# Tuning a helical minibinder against a PSTPIP2-like protein

The target was a proline-serine-threonine phosphatase-interacting protein 2-like protein from the fish group Otomorpha, and the stretch used here may be just one domain of it. Its binding site ran along helices bearing charged, aromatic and aliphatic side chains.

Target sequence: MEDFREKQKETRKKTEHQMDALHKQKATQYKKTIEFKKTYEQKCRDKEEAEQNMNRNATTSSVKQQEKLYSKTQQAKNSAEEADNMYNSNVCLLGKIREDGRNEYVKSM

Starting binder, an 80-residue minibinder: SEELRSLGDQVLKVLEENGVDPNKIQEVRDMIERSIAILDSSPSEDPRLDPEKKIDYLFDRILRAAQIIKEEAAAAAASN

Modelled complex:
């Protein structure tokens, strides 16, 4: 009786530590993922601004200026795509942390 | 919702293998079904990040409930 209750207490304490470690790992990844989300949103705004600037100057600027605006727009598009990929990758890591934590937790139940 | 179903199946199997009262197993099964319904019906402002937050919350609830029920069954079996 006494031995069982002490073992049950030890098991509960171990399980709580495992869950706390998982929560900390997830919290760290959430903070990181939010930073990539902010970067993605900023790059999308930058892309929209570049597109609007290119469109406003489509009929009134020189060919050289139009080529420069087009190049800047392509640069902004590439940056937004890179930020999109990084945001997606970090969201996927949240799922991986959960999956790995589940497998470990269910085994120890 | 497939991830929650997969978790649910694993958890229910563990409870069954540990001889948990079928009524308690049904309580966990009902919780899993309600969690899936919540996830499927919830609107998302961010279609990428919001589902991850919801799944994590529901995931933790299911695991905690199952662990408590398993521990209660073990304690009852040891009491005589």
């Amino acid at each position: 009786m006494e031995d069982f209750r002490e073992k049950q207490k030890e098991t509960r304490k171990k399980t709580e530590h495992q869950m706390d470690a998982l929560h900390k790992q997830k919290a760290t990844q959430y903070k990181k993922t939010i930073e990539f989300k902010k970067t993605y949103e900023q790059k999308c705004r930058d892309k929209e601004e570049a597109e609007q600037n290119m469109n406003r100057n489509a009929t009134t600027s020189s060919v050289k200026q139009q080529e420069k605006l087009y190049s800047k727009t392509q640069q902004a598009k590439n940056s937004a795509e890179e930020a999109d990929n990084m945001y997606n990758s970090n969201v996927c890591l949240l799922g991986k942390i959960r999956e790995d934590g589940r497998n470990e937790y269910v085994k120890s139940m | 919702s497939e991830e929650l179903r997969s978790l649910g199946d694993q958890v229910l199997k563990v409870l069954e293998e540990n001889g948990v009262d079928p009524n308690k197993i049904q309580e966990v099964r009902d919780m899993i079904e309600r969690s899936i319904a919540i996830l499927d019906s919830s609107p998302s402002e961010d279609p990428r990040l919001d589902p991850e937050k919801k799944i994590d919350y529901l995931f933790d609830r299911i695991l905690r409930a199952a662990q408590i029920i398993k521990e209660e069954a073990a304690a009852a079996a040891a009491s005589n």

The binder's third helix made most of the initial contacts, reaching from Phe4 on the target past Met19, Lys26 and Tyr30. Its first helix met the target's Arg98, Arg102 and Met109, while a loop approached the target's Lys37, Asp84 and Tyr87.

A script chose the mutations, and each variant was compared with the running best. However plausible they look, all the structures and binding effects here were computed, not measured.

## Round 1: Glu52Gln and Ala74Glu

The predicted interaction with the target benefited from Glu52Gln and Ala74Glu together. In the third helix, Gln52 traded glutamate's salt bridge with the target's Arg98 for a hydrogen bond, while keeping its backbone hydrogen bond to Tyr30 and its packing against Val91 and Leu94. A neutral amide may have suited those greasy neighbors better.

Glu74 rested on the target's Phe4, as alanine had, and the binder's Glu71 and Ala75 picked up packing contacts. Neither mutation was tested alone, so the credit could not be divided. Both were carried forward in the new running best.

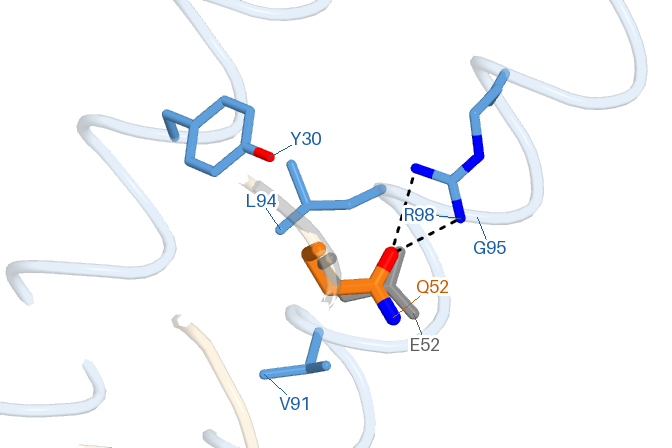
Glu52Gln beside the target's Tyr30, Val91, Leu94 and Arg98, with the old side chain in gray, the new one in orange and target residues in blue. The close-ups each come from a single predicted structure, whose polar contacts are dashed; some don't hold up in repeat predictions, and the text doesn't count them.

## Round 2: Lys70Leu

The Lys70Leu variant showed greatly reduced predicted binding. Late in the third helix, lysine had lain against the target's Met109 and hydrogen-bonded to its backbone. Leucine has no side-chain donor to make that bond, which may have mattered, although the variant yielded no reliable bound structure to inspect. Lysine stayed.

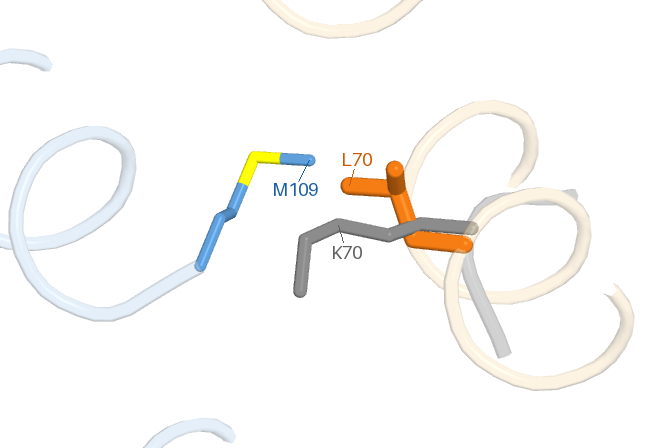
Lys70Leu near the target's Met109, with the variant laid onto the earlier design's pose.

## Round 3: Glu3Lys

With Glu3Lys, the binder's engagement was expected to be severely impaired. Near the start of the first helix, glutamate had formed a salt bridge with the target's Arg98, whereas lysine found no lasting partner. The binder shifted, and its Gln10 and Arg48 lost hydrogen bonds to the target's Arg102 and Tyr40, respectively. A positive charge was plausibly unwelcome near these arginines, and the mutation was dropped.

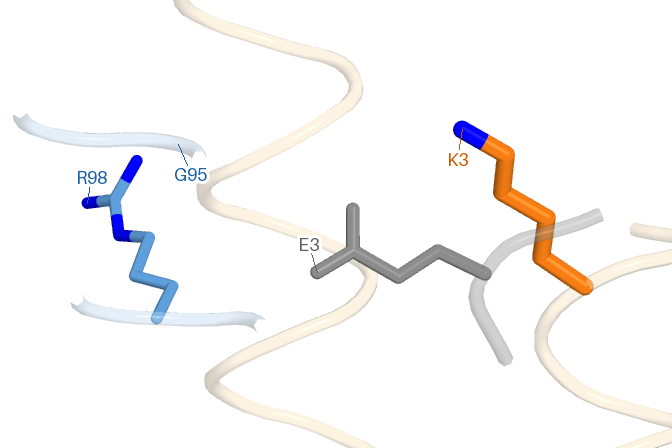
Glu3Lys with the target's Gly95 and Arg98.

## Round 4: Gln10Arg

Modelled binding deteriorated sharply after Gln10Arg. This first-helix residue still packed against the target's Val106, but its hydrogen bond moved from Arg102 to Asn103. The binder's Leu49 left the target's Tyr30 for Tyr87 and Val91, and the bridge from Glu3 to the target's Arg98 broke. Repulsion between the new arginine and the target's Arg102 may have unsettled the interface. Glutamine was retained.

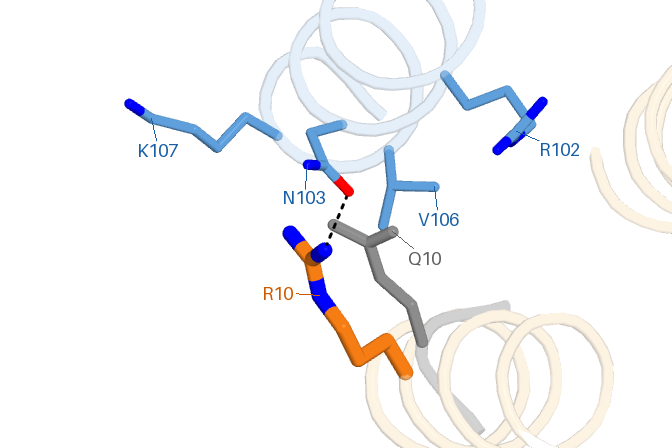
Gln10Arg among the target's Arg102, Asn103, Val106 and Lys107.

## Round 5: Val11Ser

The computed interaction suffered with Val11Ser. Neither side chain at this first-helix position held a steady contact with the target, yet the binder moved, and its Leu7 and Gln10 both let go of the target's Arg102. The effect was presumably indirect, with a small polar serine perhaps supporting the binder's own packing less well. The running best kept valine.

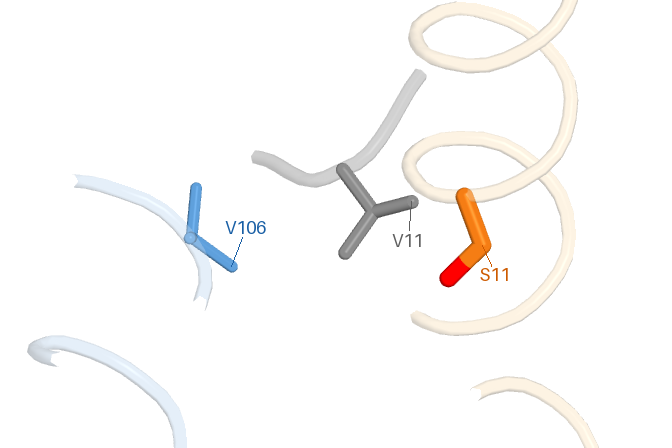
Val11Ser with the target's Val106.

## Round 6: Arg64Asn

The Arg64Asn variant showed essentially unchanged binding in the prediction. From the third helix, arginine had only grazed the target's Met19 and His23, so there was apparently little to lose when the shorter asparagine fell out of reach. The binder's Gln67 gained a hydrogen bond to the target's Tyr105, but the variant was not adopted.

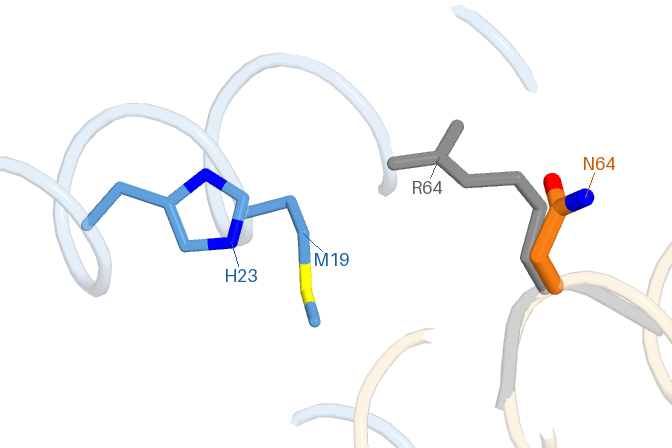
Arg64Asn near the target's Met19 and His23.

## Round 7: Lys53Val

Lys53Val was predicted to impair engagement with the target. Early in the third helix, lysine had packed against the target's Tyr30 and made a backbone hydrogen bond to it. Valine kept only the packing. Next door, the binder's Gln52 lost its own bond to Tyr30 and its contact with the target's Leu94. Valine seemingly loosened this patch without offering a polar contact in return, and it was set aside.

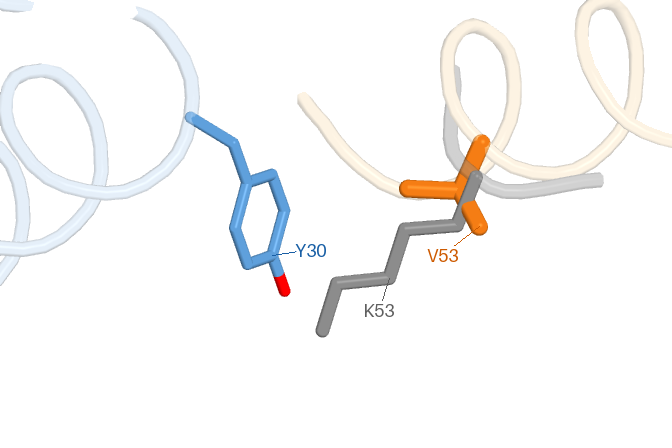
Lys53Val against the target's Tyr30.

## Round 8: Gln67Val and Glu71Gln

After Gln67Val and Glu71Gln, both in the third helix, predicted binding deteriorated. Val67 packed against the target's Thr15 and Tyr105, which glutamine had merely brushed. Gln71 kept a backbone hydrogen bond to the target's Gln8, but replaced the salt bridge to Arg12 with a hydrogen bond and packing. The binder's Asp60 also lost its bridge to the target's Lys26.

The lost charge pairs may have outweighed the added packing, though neither mutation could be blamed alone. Both were discarded.

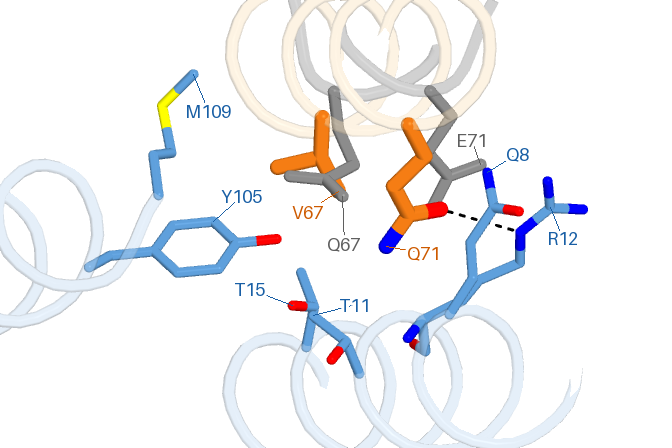
Gln67Val and Glu71Gln with the target's Gln8, Arg12, Thr15 and Tyr105.

## Round 9: Arg48Phe

The modelled interaction suffered badly with Arg48Phe. From the loop before the third helix, arginine had formed a salt bridge with the target's Asp84, hydrogen-bonded to Tyr40 and Asn88, and packed against Tyr87 and Asn88. Phenylalanine managed only to pack against the target's Val91. An aromatic ring has neither arginine's charge nor its donors, which probably explained much of the loss. Arginine remained.

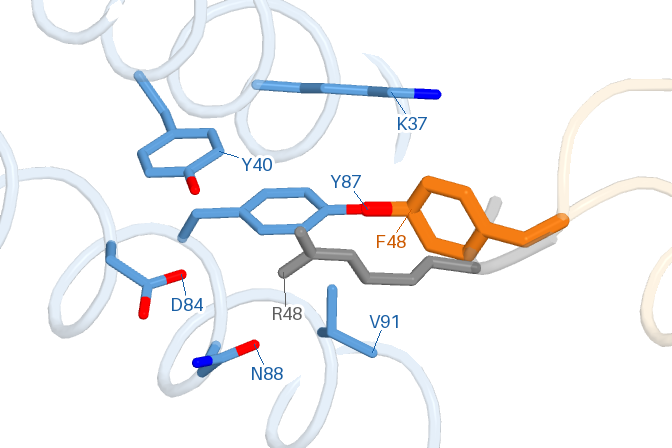
Arg48Phe among the target's Tyr40, Asp84, Tyr87, Asn88 and Val91.

## Round 10: Lys70Trp

The Lys70Trp variant showed far weaker predicted binding. Like leucine, tryptophan gave no dependable model of the complex in place of lysine's packing and hydrogen bond at the target's Met109. Two differently sized hydrophobic replacements had now fared poorly, suggesting that lysine's flexible reach or charged tip mattered. The running best was unchanged.

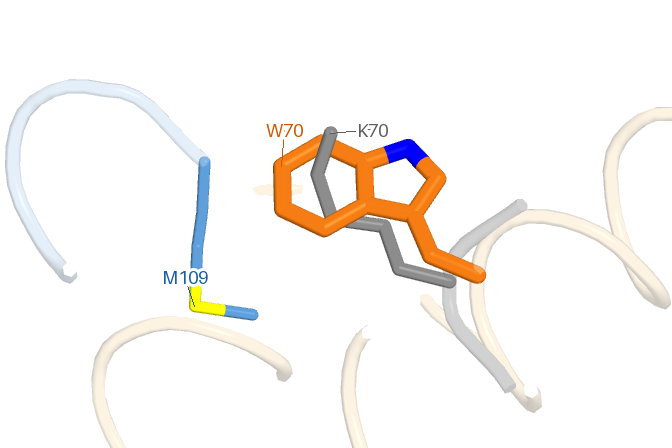
Lys70Trp near the target's Met109, with the variant superimposed on the earlier design's pose.

## Round 11: Arg48Gln

With Arg48Gln, engagement was expected to be impaired. Glutamine only skimmed the target's Tyr87 and Val91, reproducing none of arginine's bonds to Tyr40, Asp84 and Asn88. Nearby in the loop, the binder's Asp46 lost its hydrogen bond to the target's Tyr87. The setback was smaller than with phenylalanine, but polarity alone did not seem to replace arginine's length and charge. The mutation was not kept.

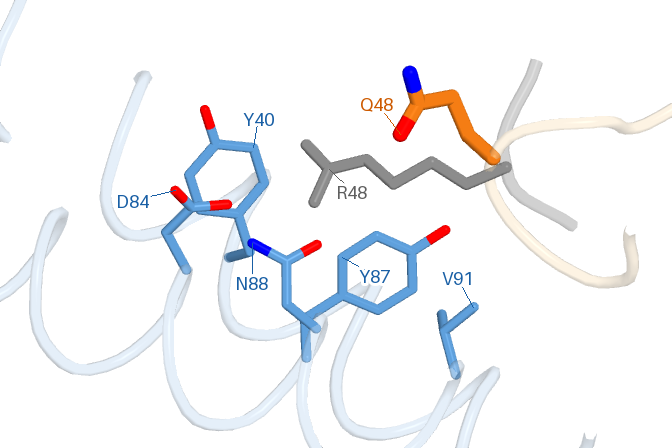
Arg48Gln with the target's Tyr40, Asp84, Tyr87, Asn88 and Val91.

## Round 12: Lys53Thr

Computed binding improved after Lys53Thr. Where lysine had engaged the target's Tyr30, threonine packed against Arg98 and hydrogen-bonded to it. The binder's Gln52 gained hydrogen bonds to the backbone of the target's Val91 and Gly95. Threonine resembles valine in shape, so its hydroxyl was the likely reason their outcomes differed.

The gain came even though the binder's Glu3, Gln10 and Arg48 lost their respective bonds to the target's Arg98, Arg102 and Tyr40. Those bonds were apparently dispensable in this arrangement, and their loss need not have caused the earlier setbacks. Thr53 joined the running best.

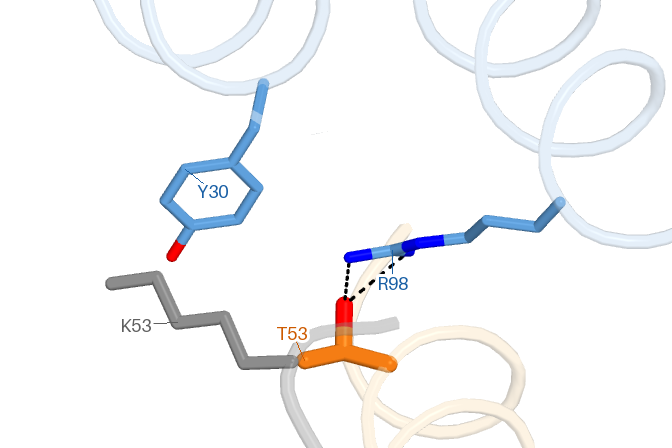
Lys53Thr with the target's Tyr30 and Arg98.

## Round 13: Ala37Glu

The predicted interaction was largely unaffected by Ala37Glu. This position lay in the binder's second helix, where neither residue made steady contact with the target. The added charge presumably sat too far away to matter, and alanine stayed.

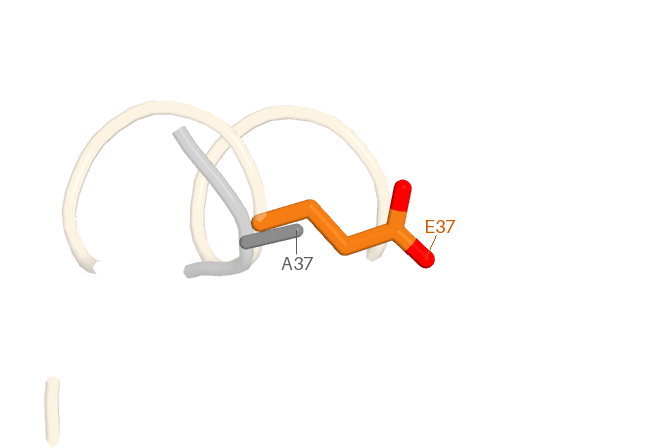
Ala37Glu, with no target residue close enough to be drawn.

## Round 14: Glu2Ser

The Glu2Ser variant showed about the same modelled binding. At the tip of the first helix, neither glutamate nor serine had a regular partner on the target. The binder's Asp56 gained packing against the target's Lys26 without apparent benefit, and the mutation was not carried forward.

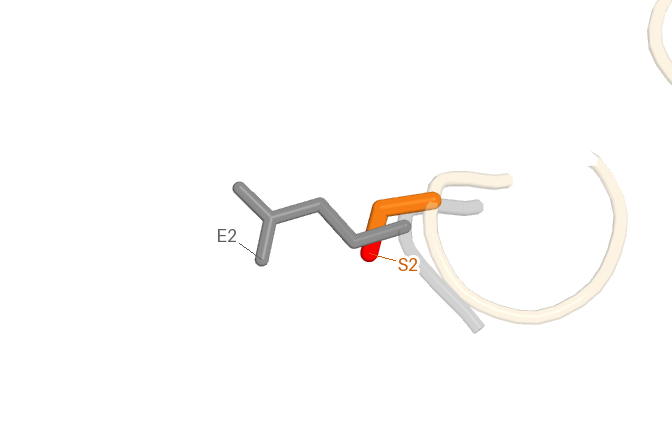
Glu2Ser, with no target residue near enough to appear.

## Round 15: Ala66Val

Ala66Val was expected to enhance engagement. In the third helix, alanine had scarcely reached the target's Met109, whereas valine packed against it. The binder's Val11 and Leu15 also closed onto that methionine, and Asn18 hydrogen-bonded to its backbone.

The larger side chain seemed to complete a hydrophobic cradle between the first and third helices. Some contacts went, including the salt bridge from the binder's Asp56 to the target's Arg102, but the variant became the running best.

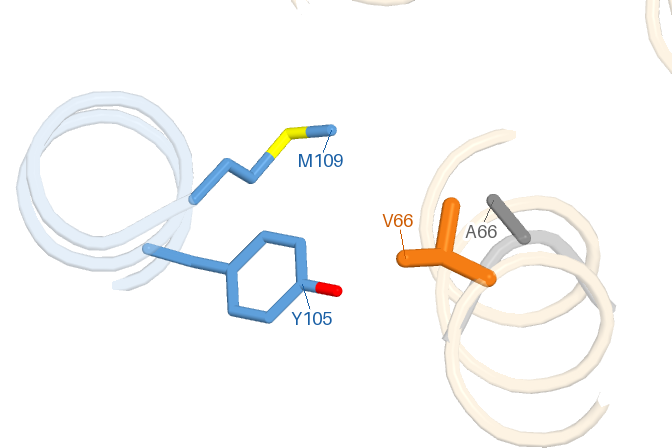
Ala66Val beside the target's Tyr105 and Met109, with the old binder laid onto the new pose.

## Round 16: Asp56Tyr

Predicted binding deteriorated steeply after Asp56Tyr. From the third helix, aspartate had packed against the target's Lys26 and Arg98 and formed salt bridges with both. No credible bound arrangement emerged with tyrosine. A bulky neutral ring probably suited the space between positive side chains much less well than a compact acid, so aspartate was retained.

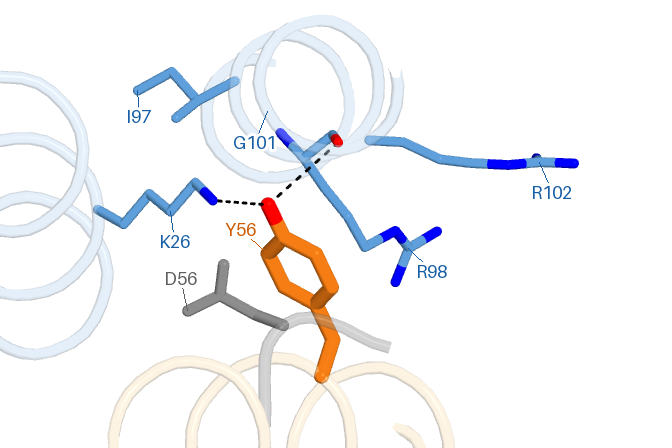
Asp56Tyr among the target's Lys26, Ile97, Arg98, Gly101 and Arg102.

## Round 17: Val66Asn and Gln67Val

The computed interaction suffered heavily with Val66Asn and Gln67Val, and the binder could not be placed with confidence. Val66 had packed against the target's Met109, while Gln67 had by now come to rest on the target's Glu16 and hydrogen-bond to it. The pair put a polar group at a greasy contact and a greasy group at a polar one. Either or both could have caused the decline, and neither was kept.

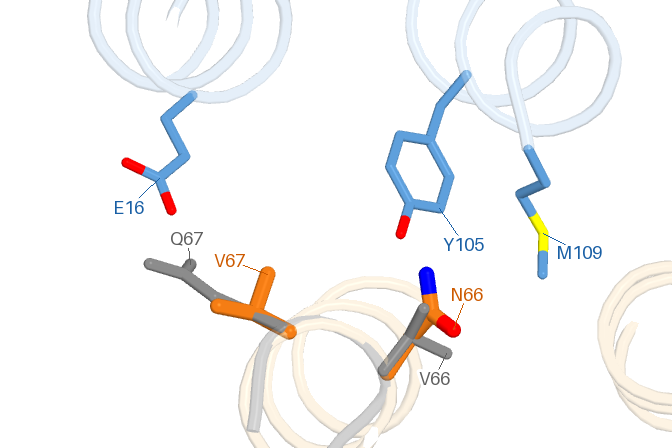
Val66Asn and Gln67Val near the target's Glu16, Tyr105 and Met109, with the variant laid onto the earlier design's pose.

## Round 18: Leu49Pro

The Leu49Pro variant showed drastically reduced predicted binding, with no trustworthy model of the complex. At the start of the third helix, leucine had made only glancing contacts with the target, including Tyr30, Ile34 and Tyr87, and these did little to explain so large a drop. Proline's rigid ring may have distorted the backbone next to the binder's Arg48. Leucine stayed.

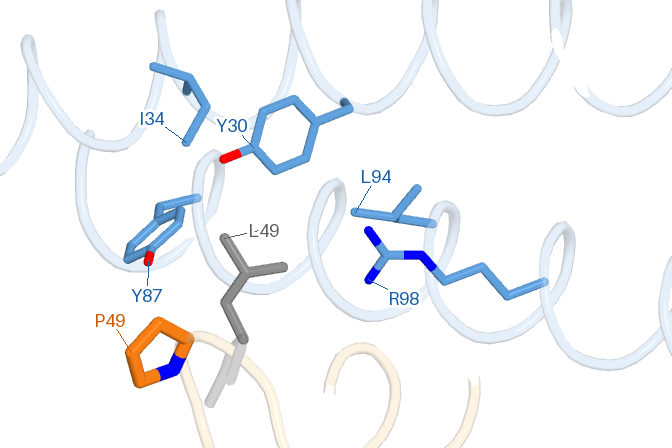
Leu49Pro near the target's Tyr30, Ile34, Tyr87, Leu94 and Arg98.

## The best design

The overall best came from round 15 and carried Glu52Gln, Lys53Thr, Ala66Val and Ala74Glu. It was predicted to bind far better than the starting design, with a confidently modelled interface.

Final binder: SEELRSLGDQVLKVLEENGVDPNKIQEVRDMIERSIAILDSSPSEDPRLDPQTKIDYLFDRILRAVQIIKEEAEAAAASN

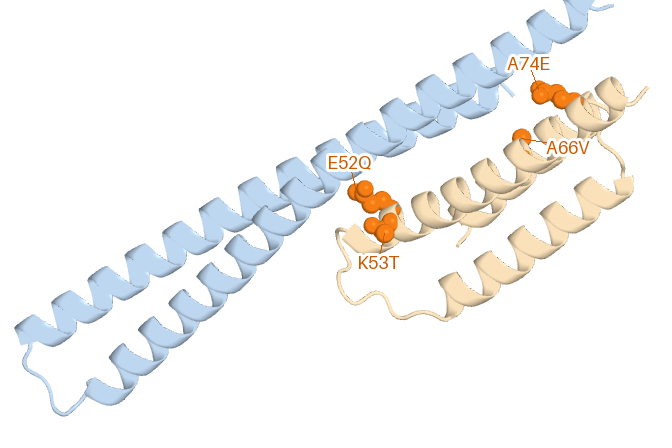
The whole final complex, with the target in pale blue, the binder in pale orange and side chains that differ from the start as orange spheres.

## What this target wants from a binder

The predictions favored acidic and neutral polar partners for the target's basic center. The binder's Asp56 bridged the target's Lys26 and Arg98, Asp60 also paired with Lys26, and Gln52 and Thr53 hydrogen-bonded to Arg98. In the loop, the models preferred a long, positive arginine at binder position 48, facing the target's Asp84, Tyr87 and Asn88, while the binder's Asp46 paired with the target's Lys37.

Hydrophobic side chains were favored around the target's Met109, which the binder's Val11, Val14, Leu15 and Val66 enclosed. The binder's Phe59 and Leu63 covered the target's Tyr105. Farther along, the best model used polar and charged residues again: the binder's Gln67 met the target's Glu16, Glu71 and Glu74 paired with its Arg12, and the binder's Lys70 now packed against that arginine too.

The predictions argued against positive charges at binder positions 3 and 10, serine at 11, proline at 49, valine at 53, and hydrophobic or aromatic replacements for Arg48, Asp56 and Lys70. The changes tried at positions 2, 37 and 64, all on or beyond the edge of the interface, made little predicted difference.